A tryptophan in one loop of the target, a DNA binding protein, sat at the heart of this site, with both the framework and the CDR3 loop of a 120-residue nanobody gathered around it. Nothing here was measured: every structure and outcome is a prediction.

Target sequence: MNMYRVIEMYGDFEPWWFLEGWEEDIVASRKFDQYYDALKYYKTCWFRLEQESPLYKSRSDLMTIFWDPEDQRWCDECDEYLQQYHSLALLQDEQVIPDEKLRSGYEKQTSQERNRSCRMKLK

Starting nanobody: QVQLVESGGGMVQPGGSLRLSCAASGFTLSSYDMSWVRRAPGKGPEWVSTISSSDGTTSYADSVKGRFTISRDNAKNTLYLQMNSLKPEDTALYYCATANSAYFPAFKHWGQGTQVTVSS

Predicted starting complex, target first:
């Protein structure tokens, strides 16, 4: 029986690195017994986060970063500003979903042309 | 216990070559997709290359394609990265890591890294 988990993260790194201590960036988490319930929740969170940030990169393995170029944190040890990422991931048994669950329709990212002053055209 | 140890870094002039090694212990290297990842000073991680456990298919970041070659020696349980035509922008701490996919960097175990410095 697989367990599915949708996590939201905020911090210095994209969700797919899993660097030591990566769980400290988790700001919200929800577990599901059924994959499609997790996927539905992932989509709900995705649309909410898209409204809160101007840029995103969504991957077929159900991980997305959302960021604002102006949302940066000063890093004393780096002596520079670091880009902050608001991230979303759907994990199976605490790991990236297996290749058979990849969803190519989720592979997309913000276009520079969509960030001009005009409203986005969805039609 | 799973352990990955990188070696082979050093200082080299632009246009030079280096070969990095990653010795694995506590698991069979050929059972996992394996990746090289680098971190330049003050930058976040950047995926470099992956070799697939299933069929040995290799993939590369656009910035290194044609210059770097990932390979493995299953008898020695060791991963390699041959780096040719090195550029100053290749300067970084290079790590090997276990990966979940040849095309989508996602990682579980990391080594400690080996420093590569390209400068005149």
């Amino acid at each position: 029986m697989n367990m599915y988990r949708v996590i939201e993260m905020y911090g210095d790194f994209e969700p797919w690195w899993f660097l030591e201590g990566w769980e400290e960036d988790i700001v919200a988490s929800r577990k599901f017994d059924q994959y499609y319930d997790a996927l539905k929740y992932y989509k709900t969170c995705w649309f909410r986060l898209e409204q809160e940030s101007p840029l995103y990169k969504s991957r077929s393995d159900l991980m997305t970063i959302f960021w604002d170029p102006e949302d940066q944190r000063w890093c004393d040890e780096c002596d520079e500003y670091l880009q902050q990422y608001h991230s979303l991931a759907l994990l199976q048994d605490e790991q990236v979903i297996p290749d058979e669950k990849l969803r190519s329709g989720y592979e997309k990212q913000t276009s520079q042309e969509r960030n001009r002053s005009c409203r986005m055209k969805l039609k | 216990q799973v352990q990955l140890v990188e070696s082979g870094g050093g200082m080299v002039q632009p246009g030079g070559s280096l070969r990095l090694s990653c010795a694995a212990s506590g698991f069979t290297l050929s059972s996992y997709d394996m990746s090289w990842v680098r971190r330049a000073p003050g930058k976040g991680p950047e995926w470099v290359s992956t070799i697939s456990s299933s069929d040995g298919t290799t993939s590369y970041a656009d910035s290194v394609k044609g210059r770097f070659t990932i390979s493995r020696d299953n008898a020695k349980n060791t991963l390699y990265l041959q780096m040719n035509s090195l550029k100053p922008e290749d300067t970084a701490l290079y790590y090997c890591a276990t990966a979940n996919s040849a095309y989508f960097p996602a990682f579980k175990h990391w080594g400690q890294g080996t420093q590569v410095t390209v400068s005149s």

Numbering runs sequentially along each chain, not by an antibody scheme. That tryptophan, Trp17, touched the binder's Val37, Pro45, Phe107 and Trp110, while other CDR3 residues reached target residues Arg59 to Asp61 and Val96. Each step made one swap in the baseline, the best design so far.

## Step 1: F104G

Phe104, in the binder's CDR3, rested against the target's Ser60 and Asp61. The F104G variant was predicted to bind worse, so Phe104 stayed. No reliable binding pose emerged, perhaps because glycine both removed the ring's packing and loosened the loop.

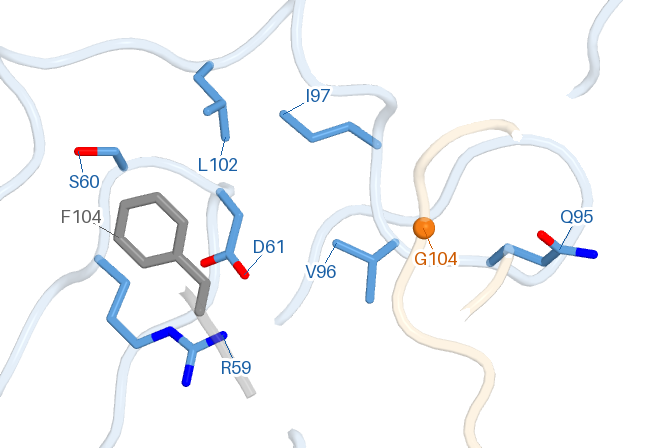
F104G overlaid on the earlier pose, with the old side chain gray, the new residue orange and target residues, including Ser60 and Asp61, blue. In every panel, a dashed line is a polar contact in that particular model; some don't hold up in repeat predictions, and the text doesn't count them.

## Step 2: F104W

F104W enlarged the same ring beside the target's Ser60 and Asp61. This swap impaired predicted binding and was dropped. The nanobody could not be placed with confidence, and a bulkier aromatic may have been a poor match for this polar patch.

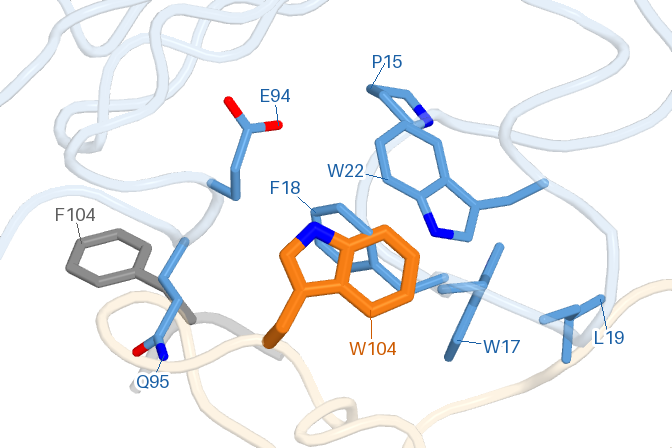
F104W overlaid on the earlier pose, with target residues including Trp17, Phe18 and Gln95.

## Step 3: F107V

F107V shrank the binder's Phe107, a CDR3 residue that lay against target Trp17 and shared a backbone-to-backbone hydrogen bond with Trp16. The computed result was weaker binding, and the baseline stood. The pose became uncertain, plausibly because valine was too short to cover the tryptophan as a phenyl ring could.

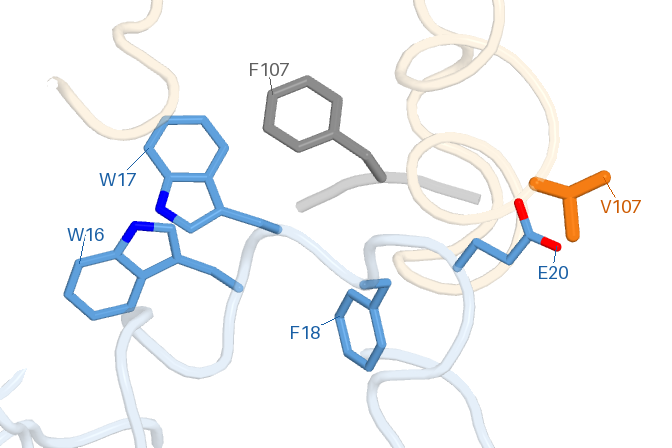
F107V overlaid on the earlier pose, with the target's Trp16, Trp17 and Phe18.

## Step 4: A106I

Ala106 in CDR3 touched the target's Val96, and A106I put a larger hydrophobic group there. The variant was modelled as binding worse and was set aside. It found no convincing pose, which suggested too little room for a branched side chain.

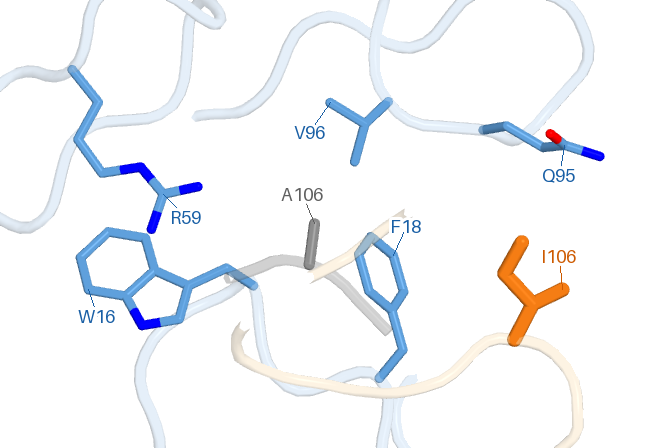
A106I overlaid on the earlier pose, with the target's Trp16, Arg59 and Val96.

## Step 5: A106G

A106G removed the binder methyl group that met the target's Val96. In this nanobody, the swap impaired predicted binding, so alanine remained. The pose was again unreliable. With both larger and smaller residues disfavored, alanine seemed to offer a useful balance of fit and backbone restraint.

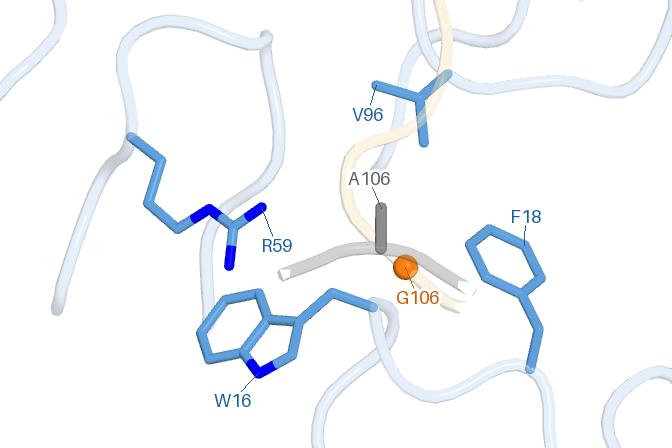
A106G overlaid on the earlier pose, with the target's Trp16, Phe18 and Val96.

## Step 6: F104E

F104E traded the binder's ring beside target Ser60 and Asp61 for a negatively charged side chain. Computed binding was tighter, and this design became the baseline.

Glu104 formed a salt bridge with the target's Lys57, lay against Arg59 and made a backbone hydrogen bond to it. The pose shifted, and binder Trp110 gained a hydrogen bond to the backbone of target Phe18. Pairing an acid with this basic patch probably outweighed any repulsion from the target's nearby Glu107.

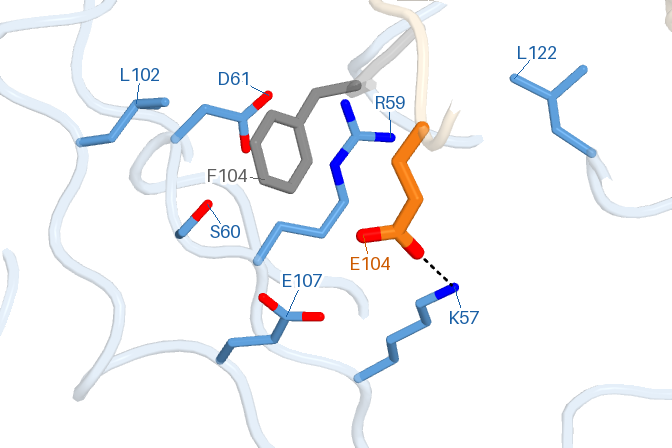
F104E with the target's Lys57, Arg59, Ser60, Asp61 and Glu107.

## Step 7: F107I

The binder's Phe107 still bonded to the backbone of target Trp16 and leaned on Trp17 when F107I replaced it. The variant was predicted to bind far worse and was discarded. Like valine, isoleucine gave no dependable pose, hinting that hydrophobicity alone could not replace a flat aromatic face.

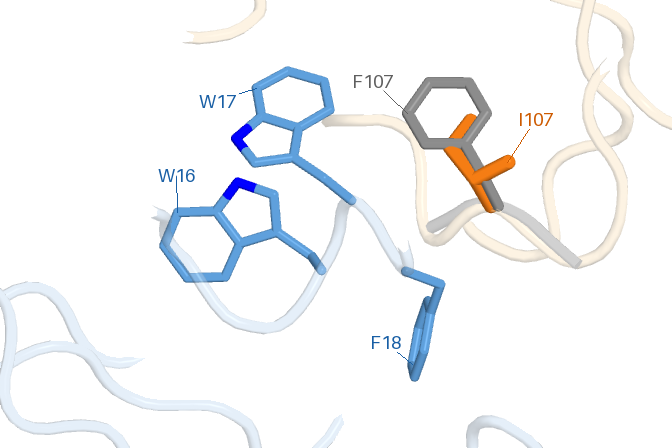
F107I with the target's Trp16, Trp17 and Phe18.

## Step 8: P105V

P105V replaced Pro105, a CDR3 residue that made a backbone hydrogen bond to the target's Arg59. The swap sharply impaired modelled binding, and proline stayed. No clear pose survived. Proline's ring restricts the backbone, so it may have held the loop in shape for that bond.

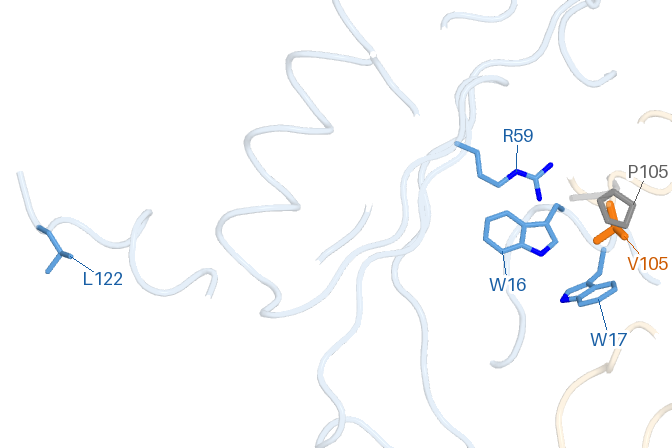
P105V with the target's Trp16, Trp17 and Arg59.

## Step 9: K108Q

Lys108 in CDR3 lay along the target's Gln95, and K108Q made it shorter and neutral. Computed binding was much weaker, leaving the baseline unchanged. The variant had no trustworthy pose. Lysine's reach or charge may have mattered, though its contact with Gln95 hardly explained so large a loss.

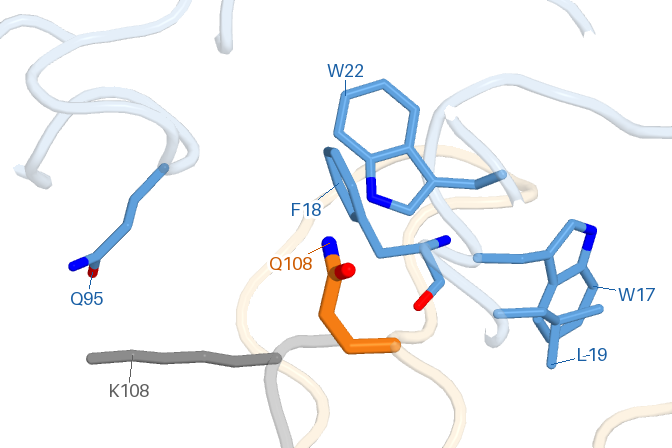
K108Q overlaid on the earlier pose, with the target's Phe18, Trp22 and Gln95.

## Step 10: P105M

P105M put a long, flexible side chain in place of the binder proline that bonded through the backbone to target Arg59. This variant was expected to bind far worse and was not kept. Its placement was uncertain, as with valine. Since branched and unbranched replacements both suffered, losing proline's constraint seemed the likeliest cause.

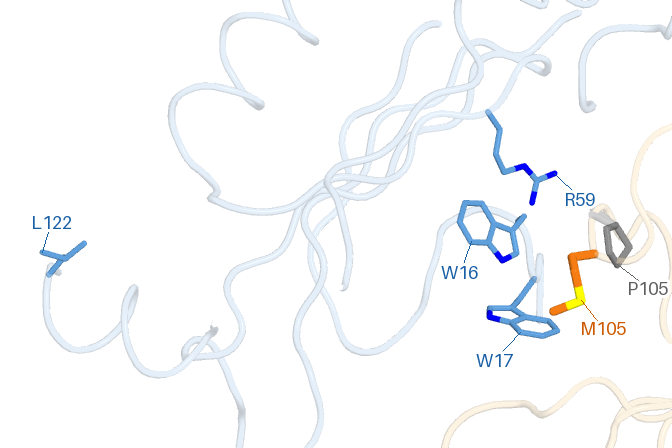
P105M with the target's Trp16, Arg59 and Leu122.

## Step 11: D33N

Asp33, in the binder's CDR1, had no consistent contact with the target, and D33N removed its charge while keeping its size. The swap improved predicted binding and joined F104E in the baseline.

Asn33 made no lasting contact either, although the binder's framework Arg39 now touched target Leu19. An indirect effect on loop shape or overall charge was possible, but the contacts did not establish a cause.

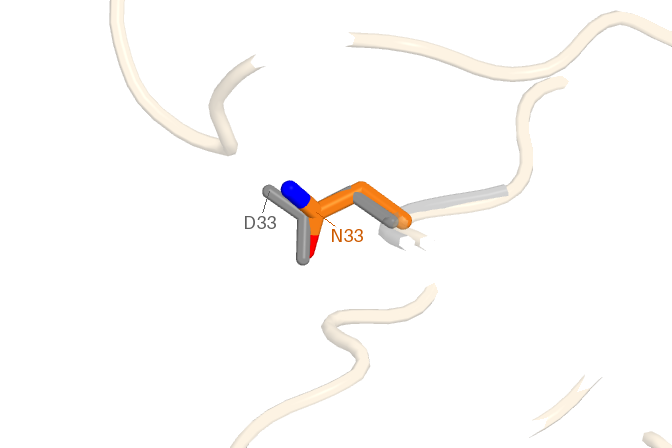
D33N, with no target residue near enough to be drawn.

## Step 12: E104D

E104D shortened the binder's Glu104, which paired with target Lys57 and met Arg59 through packing and a backbone hydrogen bond. The computed outcome was much weaker binding, so glutamate stayed. Aspartate kept the charge but yielded no reliable pose, suggesting that the acid needed glutamate's extra methylene to reach its partner.

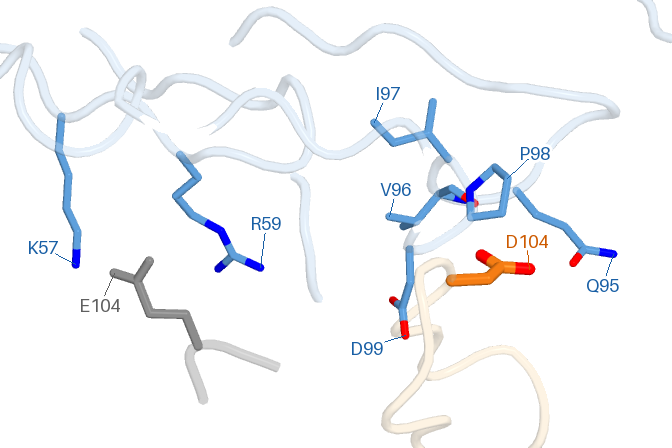
E104D overlaid on the earlier pose, with the target's Lys57, Arg59 and Val96.

## Step 13: E104R

E104R reversed the binder's charge next to the target's Lys57 and Arg59. The variant was predicted to bind far worse, and the baseline held.

Arg104 kept the backbone hydrogen bond and found a salt bridge with target Glu107, but it lost the one with Lys57 and brought positive charge close to Arg59. Binder Arg39 also left target Leu19, and binder Lys43 left target Cys78. The new salt bridge apparently could not repay those costs.

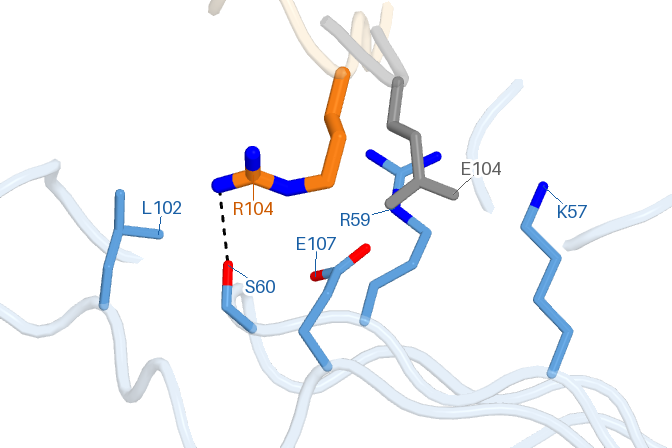
E104R with the target's Lys57, Arg59 and Glu107.

## Step 14: N100T

Asn100 in CDR3 only grazed the target's Asp61 and Val96 by this point. Introducing N100T improved modelled binding, and the swap was carried forward.

Thr100 settled against Val96, while binder Lys43 lost its contact with target Cys78. Threonine's methyl group probably suited the nonpolar valine better than asparagine's amide had.

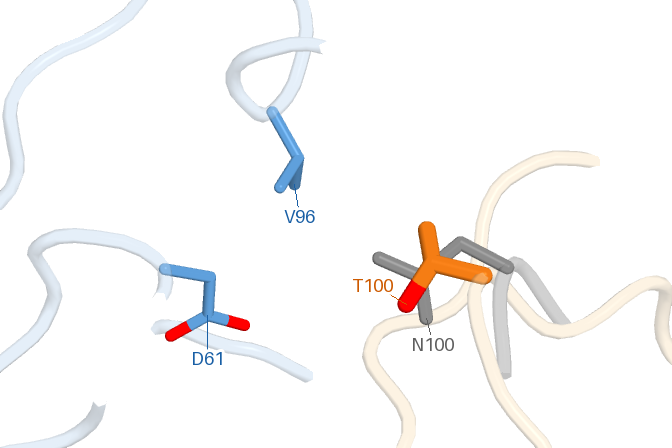
N100T with the target's Asp61 and Val96.

## Step 15: A106G

A106G came up again, now in a baseline where binder Ala106 rested on the target's Trp16. Computed binding was much weaker, and alanine was retained. The variant lacked a well-defined pose, consistent with glycine giving up a small hydrophobic contact and making CDR3 more flexible.

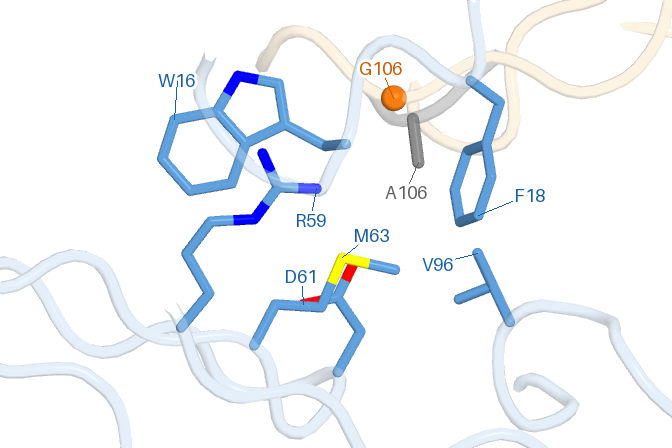
A106G with the target's Trp16, Phe18, Met63 and Val96.

## Step 16: Y103N

Y103N replaced the CDR3 residue Tyr103, which hydrogen-bonded to the target's Glu107. The variant was predicted to bind about as well, and the baseline kept its tyrosine. Asn103 had no persistent contact with the target, so the lost bond probably contributed little.

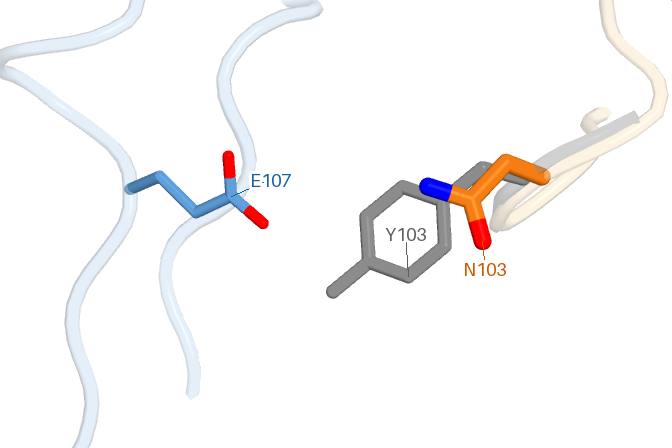
Y103N with the target's Glu107.

## What this target wants

The best design combined D33N, N100T and F104E. It was predicted to bind far better than the starting nanobody, although confidence in its interface was only moderate.

Final sequence: QVQLVESGGGMVQPGGSLRLSCAASGFTLSSYNMSWVRRAPGKGPEWVSTISSSDGTTSYADSVKGRFTISRDNAKNTLYLQMNSLKPEDTALYYCATATSAYEPAFKHWGQGTQVTVSS

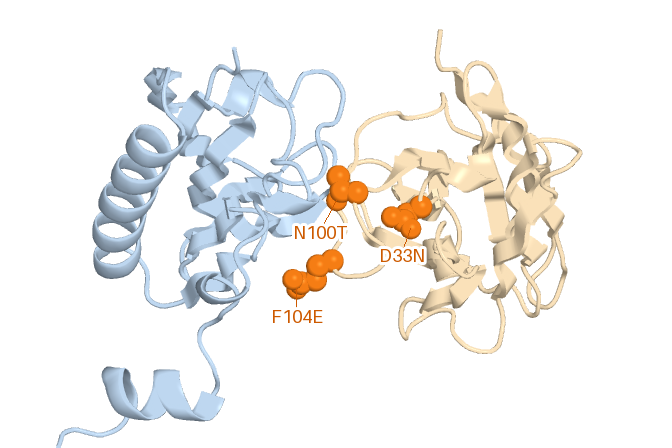
The final complex, with the target pale blue, the binder pale orange and the side chains changed by D33N, N100T and F104E as orange spheres.

The predictions favored a hydrophobic cradle for the target's Trp17, built from binder Val37, Pro45, Phe107 and Trp110, with Pro45 and Trp110 also covering target Leu19. In the final model, binder Lys43 added a salt bridge to target Glu80. The framework positions were never swapped, so their importance was inferred from contacts alone.

In CDR3, the predictions favored a long acidic side chain at 104 facing the target's Lys57 and Arg59, then a rigid proline at 105, a small alanine at 106, an aromatic ring at 107 and lysine at 108 beside target Gln95. Threonine was preferred to asparagine at 100, against target Val96, while 103 tolerated asparagine. In CDR1, neutral Asn33 was preferred for reasons that remained unclear.

The swaps to avoid, by these predictions, were glycine at 104 or 106, tryptophan, a shorter acid or a positive charge at 104, extra bulk at 106, branched aliphatic residues at 107, and the tested replacements of Pro105 and Lys108.